# Mutating a nanobody against the chaperone NapD

The target, NapD from Gammaproteobacteria: MSTGDEYHVASFVALVDHDEVSNVRSHIETLPGGEVHIQSETGKLVFTIEAPTHNHIAKQMDLLKDLQGMLSLAPVYHQYISE

The starting binder, a 126-residue nanobody: QVQLQESGGGLVAAGGSLRLSCAASGNTSRLFRMGWYRQAPGKERELVASISRRGMINYADSVKGRFTISRDNAKNTVYLAMASLKPEDTAVYYCAAQRLDFNLERLTITLTFSYWGQGTQVTVSS

In silico complex, binder last:
């Protein structure tokens, strides 16, 4: 059984209402471990969330899907490292 | 691409300390995660420590409390402070880095450890 630190990172694609892109981006950038890497001209955000557990990422995903202007949110990639 | 250059290895007595540095150069934008692996003769390469651009850290259990990883994003440099060294820590230490690979048409991001340094020897005498 691993008792060491875990490290999780997941990537996401979000489609955000044009008028809310700045607010959603700012929200993601203020999350512990959140970072936006791509913002398209069409209102898509591609970002990552790092976290010590899978459950933290899952909770953030649930909260993000309810943000004002979030039209869709899809996970794309998940990696973890445990020791 | 990206070139990684380790420094700071050497011979040290058991109980001693060393500090490794790894400087990244070249196309270093979007280096996401950097870290240290080690390989002793006859053994597989193993993770020692890694640190993300946002400062999230992972250590191997065998080095917790003795080793400290840190990172200077402005210099694209990662450091490993090693204390209370044991003969079992003897190995070649490799710097590794993950870069975010973007595909804007598919809107995908992937991470692999894609870049490796040539290694620096750490030898801990009893």
């Amino acid at each position: 059984m691993s008792t060491g630190d875990e490290y999780h990172v997941a990537s996401f694609v979000a489609l955000v209402d044009h008028d809310e892109v700045s607010n959603v981006r700012s929200h993601i950038e203020t999350l512990p471990g959140g970072e936006v890497h791509i913002q398209s001209e069409t209102g898509k955000l591609v970002f990552t969330i790092e976290a010590p557990t899978h459950n933290h990422i899952a909770k953030q995903m649930d909260l993000l899907k309810d943000l004002q202007g979030m039209l869709s949110l899809a996970p794309v990639y998940h990696q973890y490292i445990s020791e | 691409q990206v070139q990684l250059q380790e420094s700071g290895g050497g011979l040290v007595a058991a109980g001693g300390s060393l500090r490794l540095s790894c400087a990244a150069s070249g196309n270093t934008s979007r280096l996401f995660r950097m870290g240290w692996y080690r390989q002793a003769p006859g053994k597989e390469r193993e993770l020692v420590a890694s640190i993300s651009r946002r400062g999230m850290i992972n250590y191997a259990d065998s080095v917790k409390g003795r080793f400290t990883i840190s990172r200077d994003n402005a210099k694209n440099t990662v450091y490993l402070a090693m204390a209370s060294l044991k003969p079992e820590d003897t190995a070649v230490y490799y710097c590794a880095a993950q870069r975010l690979d973007f595909n804007l048409e598919r809107l995908t991001i992937t991470l692999t450890f894609s870049y490796w340094g040539q290694g620096t020897q750490v030898t801990v005498s009893s």

The nanobody begins against NapD's strands. Its CDR1 and CDR2 loops face an acidic patch, target E29, E35 and E50, while CDR3 lies across target H37, I38, V46 and Y77. Numbering is sequential along each chain, without antibody conventions.

All structures and outcomes here are computed: a structure prediction model's score for the interface judges each round, with no experiment behind it. Every mutation is in the binder, and each variant is compared with the parent sequence, the best design so far.

## Round 1: R54K + I109T + F113Y

How does this trio compare with the start?

It scores about the same, so the parent sequence stays. Binder R54 forms a salt bridge with target E29, I109 touches target S11, H37 and V46, and F113 has no lasting partner. The variant cannot be placed confidently, leaving the tie unexplained.

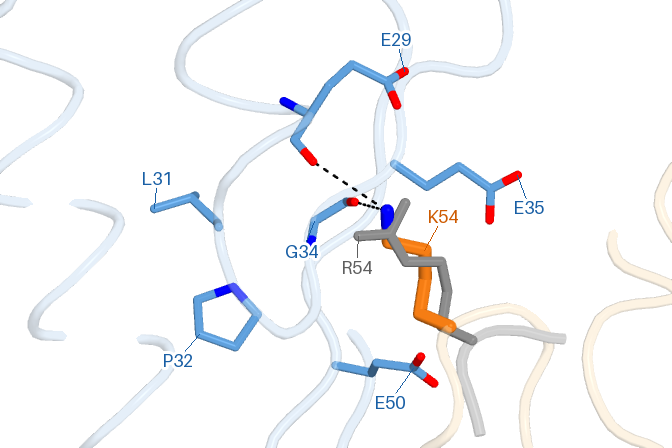
R54K near target E29, G34 and E35, with the old side chain gray, the new one orange and target residues blue. The close-ups each come from a single predicted structure, whose polar contacts are dashed; the description keeps to bonds found in a majority of the models.

## Round 2: S52N + N58Y + F102H

What follows from these changes in CDR2 and CDR3?

The variant is inferior by the score, and its placement is uncertain. Binder S52 hydrogen-bonds to target E50, F102 rests on target H37 and I38, and N58 only grazes NapD. Asparagine may crowd serine's place, but any of the three could be responsible.

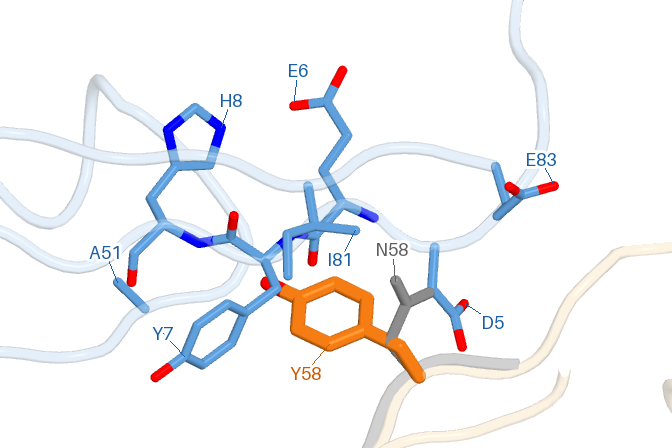
N58Y near target D5, I81 and E83, overlaid on the earlier pose.

## Round 3: F32Y + F113Y

What do two added hydroxyl groups do?

By the score, they give an inferior design, with no reliable pose. Binder F32 sits against target V9, H37 and E50, where a longer ring might fit poorly. F113 makes no regular contact and its mutation appeared in round 1's tie, so suspicion leans toward F32Y.

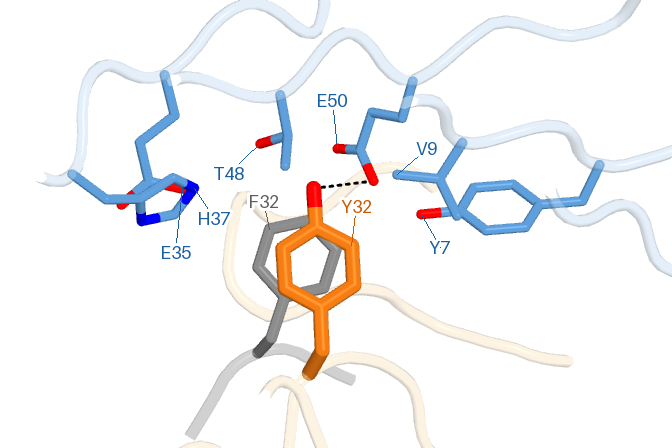
F32Y beside target V9, H37 and E50.

## Round 4: F32Q + R54K + I109T

How do these mutations fare, one in each CDR?

They score roughly level with the parent sequence, which stays. Binder Q32 trades ring packing for a hydrogen bond to target E50. K54 lacks the salt bridge to target E29, the smaller T109 keeps only target S11, and contacts with target V76 and Y77 lapse. Gains and losses may cancel.

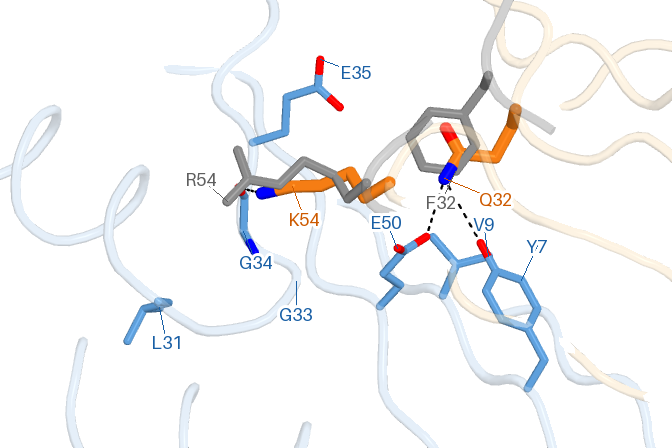
R54K and F32Q near target V9, G34, E35 and E50.

## Round 5: R54K + L100M

What happens when lysine at 54 accompanies methionine at 100?

The pair is superior by the score and enters the parent sequence. Binder K54 keeps a hydrogen bond to target G34's backbone but loses the bridge to target E29. M100 touches target H37, as leucine did, and binder I109 gains a backbone hydrogen bond to target S11. Flexible methionine may let CDR3 settle, though neither mutation is tested alone.

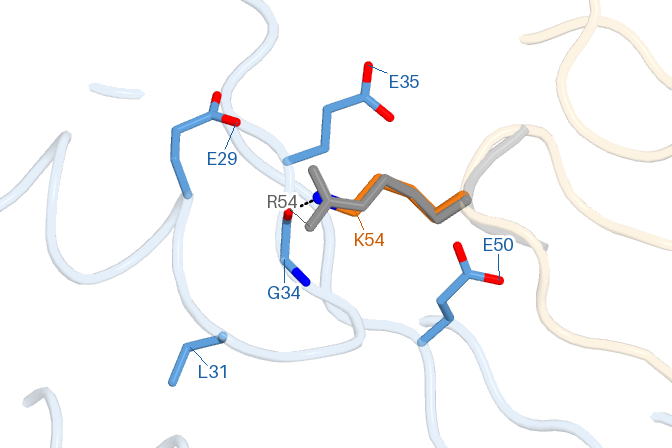
R54K near target E29, G34 and E35.

## Round 6: F32V + R33I + M100H

What comes of two branched side chains and a histidine?

The result is far inferior by the score, with no dependable pose. Binder F32 covers target V9 and E50, R33 lies on target Y7, and M100 meets target H37. Shortening both CDR1 residues plausibly leaves gaps, and isoleucine removes a positive charge facing an acidic target.

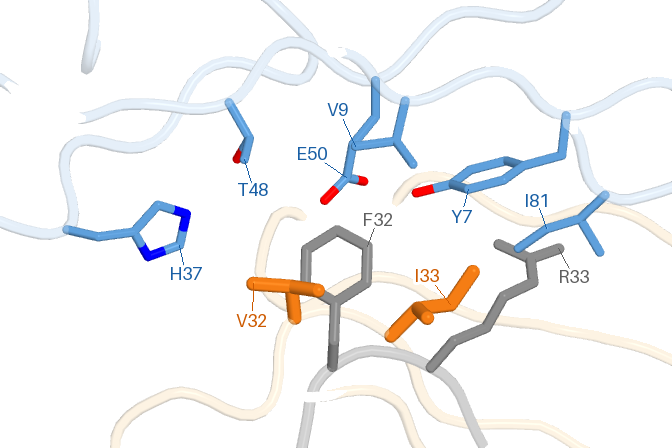
F32V and R33I near target Y7, V9 and E50.

## Round 7: F32Y + R33K

How does CDR1 respond to two conservative swaps?

The score rates the variant inferior, and its pose is unresolved. Lysine keeps binder R33's charge but lacks the flat guanidinium group that could suit target Y7. F32Y, facing target V9 and E50, also featured in round 3's loss, so lysine need not be the cause.

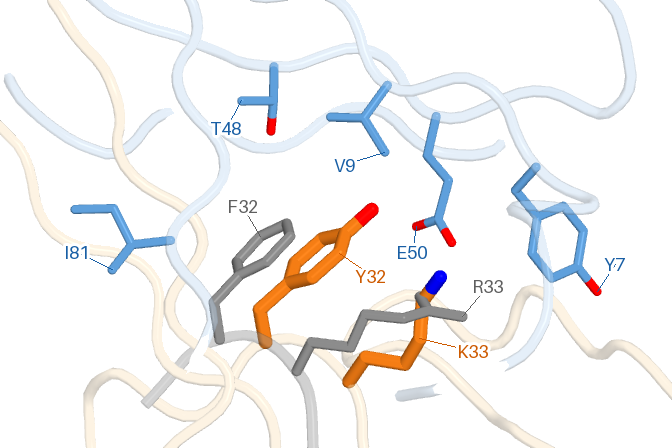
F32Y and R33K near target Y7, V9 and E50.

## Round 8: Y59Q + F102Q

What if two aromatic residues become glutamine?

The score is essentially unchanged, and neither mutation is kept. Binder Y59 only brushed target D5 and E83. Q102 retains target I38 but loses H37, and CDR3 gives up contacts with target S11 and Y77. A ring at 102 appears dispensable in this pose.

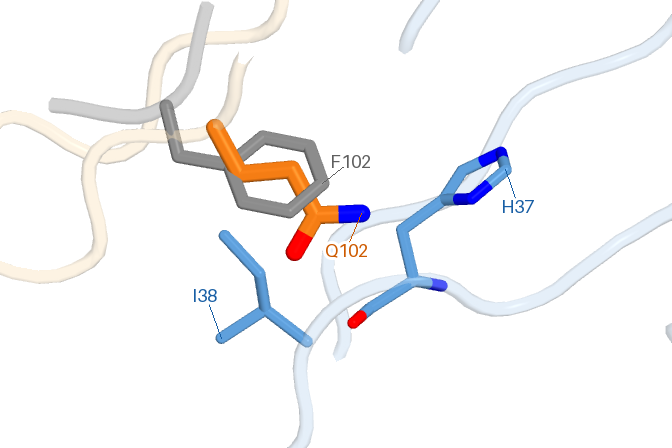
F102Q beside target H37 and I38.

## Round 9: F32Q + L111P

Where does this CDR1 and CDR3 pair rank?

It is inferior by the score and yields no trustworthy pose. Glutamine replaces the ring touching target V9 and E50, a change tolerated in round 4. That points tentatively to proline, which removes binder L111's side chain from target Y77 and constrains the backbone.

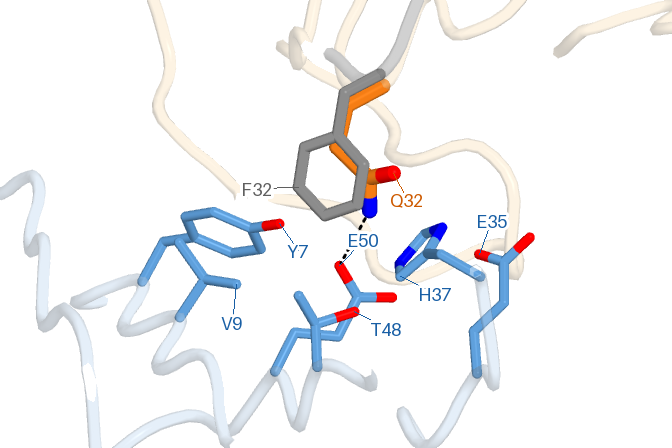
F32Q near target V9, H37 and E50.

## Round 10: R33H + R53W

What is the effect of exchanging two arginines for rings?

An inferior score results, without a settled pose. Binder R33 leans on target Y7, and R53 forms a salt bridge with target E35. Tryptophan cannot make that bridge and histidine is mostly neutral, so lost charge complementarity is a reasonable explanation.

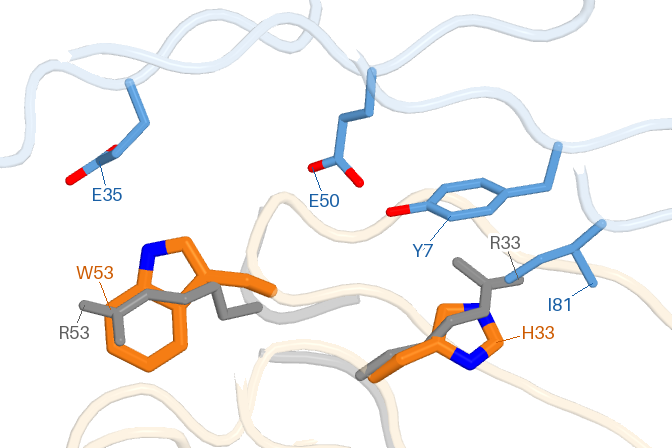
R53W and R33H near target Y7, E35 and E50.

## Round 11: M56W + F102L + L111P

How does this reshaping of hydrophobic residues turn out?

It proves inferior by the score, and placement is unclear. Binder M56 fits against target E50 and A51, where tryptophan may be too bulky. F102L alters the contact with target H37 and I38, while L111P, opposite target Y77, recurs from round 9's loss.

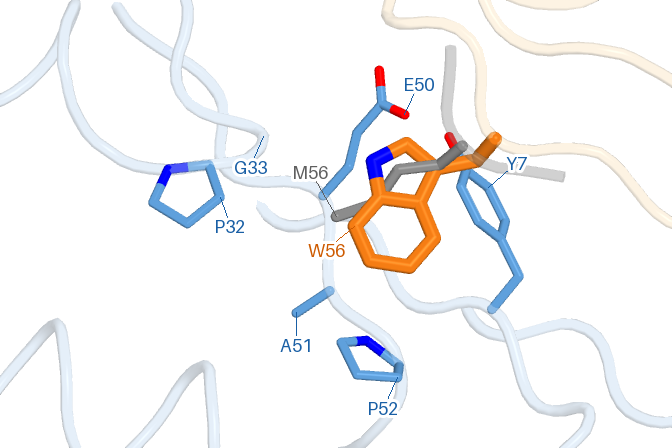
M56W near target E50, A51 and P52.

## Round 12: S52A + R53F + Y59H

What do these three CDR2 mutations produce?

Judged by the score, the variant is inferior, and no firm pose emerges. Alanine cannot make binder S52's hydrogen bond to target E50, nor phenylalanine R53's salt bridge to target E35. These losses seem likelier causes than changing the peripheral Y59.

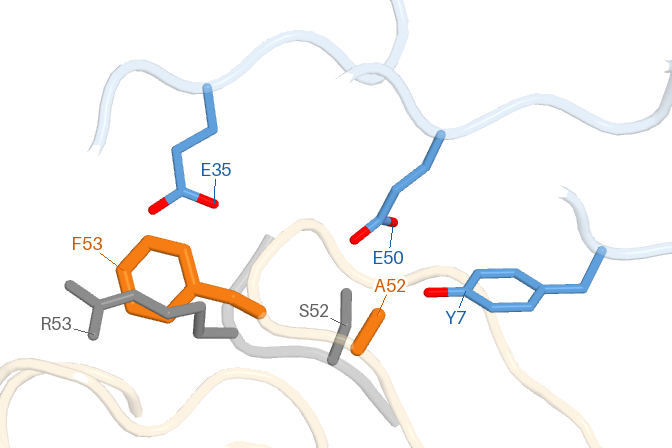
R53F and S52A near target E35 and E50.

## Round 13: F102Y + T110K

What do a hydroxyl and a charge do in CDR3?

They leave the score about even, so the parent sequence stands. Binder Y102 still touches target H37 and I38 and adds a hydrogen bond to H37. K110 meets target Y77, as threonine did. The new bond may merely repay the cost of displacing water.

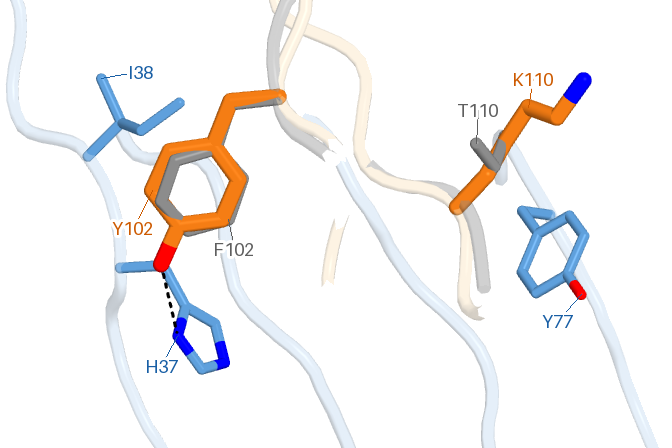
F102Y and T110K beside target H37, I38 and Y77.

## Round 14: M56K + N58Y + L107M

How does the score respond to this combination?

It marks the variant as far inferior, with the pose in doubt. Binder M56 contacts target E50 and A51, N58 touches target D5, and L107 nestles against target I38, K44 and V46. Despite the nearby acid, position 56 may need hydrophobic packing more than charge, although the other mutations could equally be at fault.

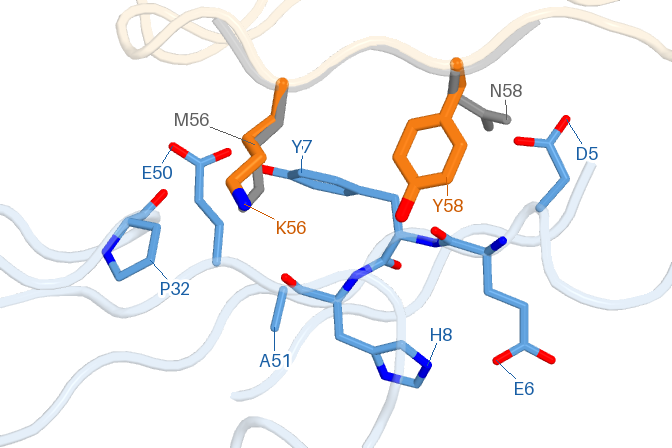
M56K and N58Y near target D5, E50 and A51, overlaid on the earlier pose.

## Round 15: F32H + S50Y + I109V

What happens with one mutation in each loop this time?

The variant is superior by the score and becomes the parent sequence. Binder H32 hydrogen-bonds to target E50, which phenylalanine could only rest against. Y50 reaches target Y7 and E6's backbone, where serine had no stable contact. The pose shifts, with V109 meeting target V9 and Y77 instead of S11, H37, V46 and T48.

Salt bridges also form from binder R33 to target E83 and from binder K54 to target E29. With so much rearranged, no single mutation can take the credit.

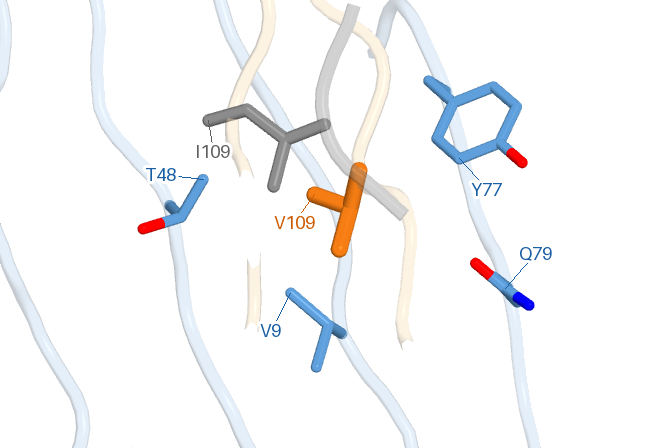
I109V near target V9, T48, Y77 and Q79, with both binders overlaid.

## Round 16: K54R + M56R + L107G

What follows from two arginines and a glycine?

This design is far inferior by the score and cannot be positioned reliably. Binder K54 bridges to target E29, as arginine did at the start. The likelier costs are charging M56, which lies against target Y7, E50, A51 and P52, and removing L107's side chain from target V46 and V76.

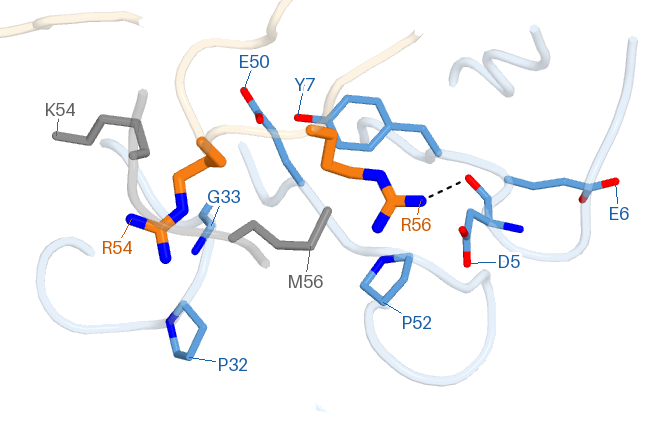
K54R and M56R near target G33, E50 and P52.

## Round 17: G55W + Q98M

How do two more hydrophobic side chains fare?

They are far superior by the score, and both join the parent sequence. Binder Q98 only skimmed target Y7 and I81, whereas M98 packs against both, a good match for that nonpolar surface. W55, like glycine, hardly reaches target P32 and G33, so its contacts explain little. Binder R33 and Y37 switch from target E83 to D5. The contacts suggest M98 matters, but it is not tested alone.

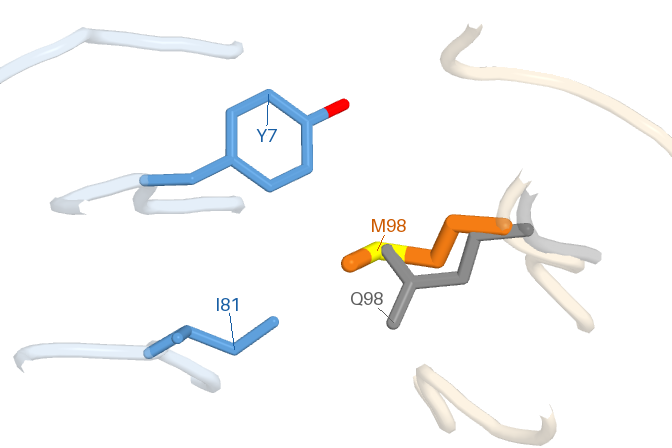
Q98M beside target Y7 and I81.

## Round 18: R33Q + R106K + L107D

What do these changes to charged and nonpolar residues bring?

They bring a far inferior score and no convincing pose. Glutamine cannot keep binder R33's salt bridge to target D5, and aspartate puts a charge where L107 meets target V46 and V76. R106, only glancing off target V76, seems less important.

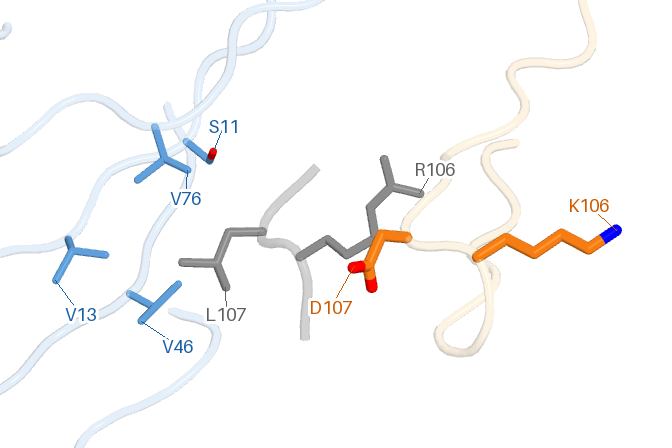
L107D and R106K near target S11, V46 and V76, overlaid on the earlier pose.

## The resulting design

The best design comes from round 17 and carries F32H + S50Y + R54K + G55W + Q98M + L100M + I109V. It is far superior to the start by the score, with a confidently predicted interface.

Its sequence: QVQLQESGGGLVAAGGSLRLSCAASGNTSRLHRMGWYRQAPGKERELVAYISRKWMINYADSVKGRFTISRDNAKNTVYLAMASLKPEDTAVYYCAAMRMDFNLERLTVTLTFSYWGQGTQVTVSS

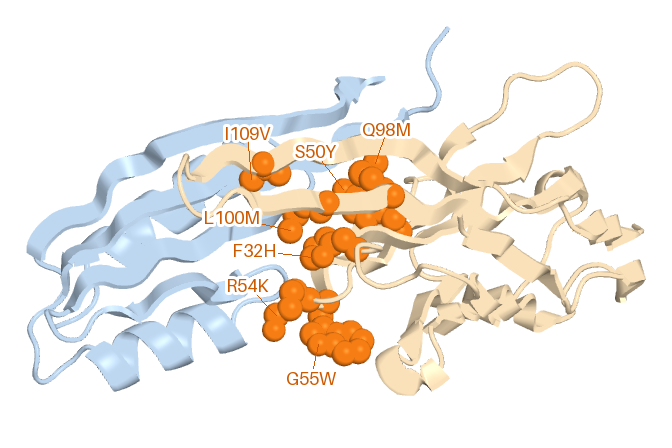
The final complex, with NapD pale blue, the binder pale orange and side chains that differ from the start as orange spheres.

## What NapD wants from a binder

The predictions favor positive charges and hydrogen-bond donors opposite NapD's acids. Binder R33, R53 and K54 pair with target D5, E35 and E29, respectively, while binder H32 and S52 share target E50.

They also favor nonpolar cover for the strands: binder M98, M100, V109 and L111 over the patch of target Y7, V9, Y77 and I81, and binder L107 on target V46 and V76. In CDR2, Y50 provides a ring against target Y7, and M56 an uncharged, flexible contact with target A51 and P52. Binder position 102 looks more forgiving, accepting glutamine or tyrosine in the earlier pose.

Every variant that replaces binder R33, S52, R53, M56 or L107 scores lower, as does every one carrying F32Y, N58Y or L111P. Because mutations always come in groups, these are cautions about combinations. The predictions argue most strongly against those that disturb L107 or strip R33 of its charge.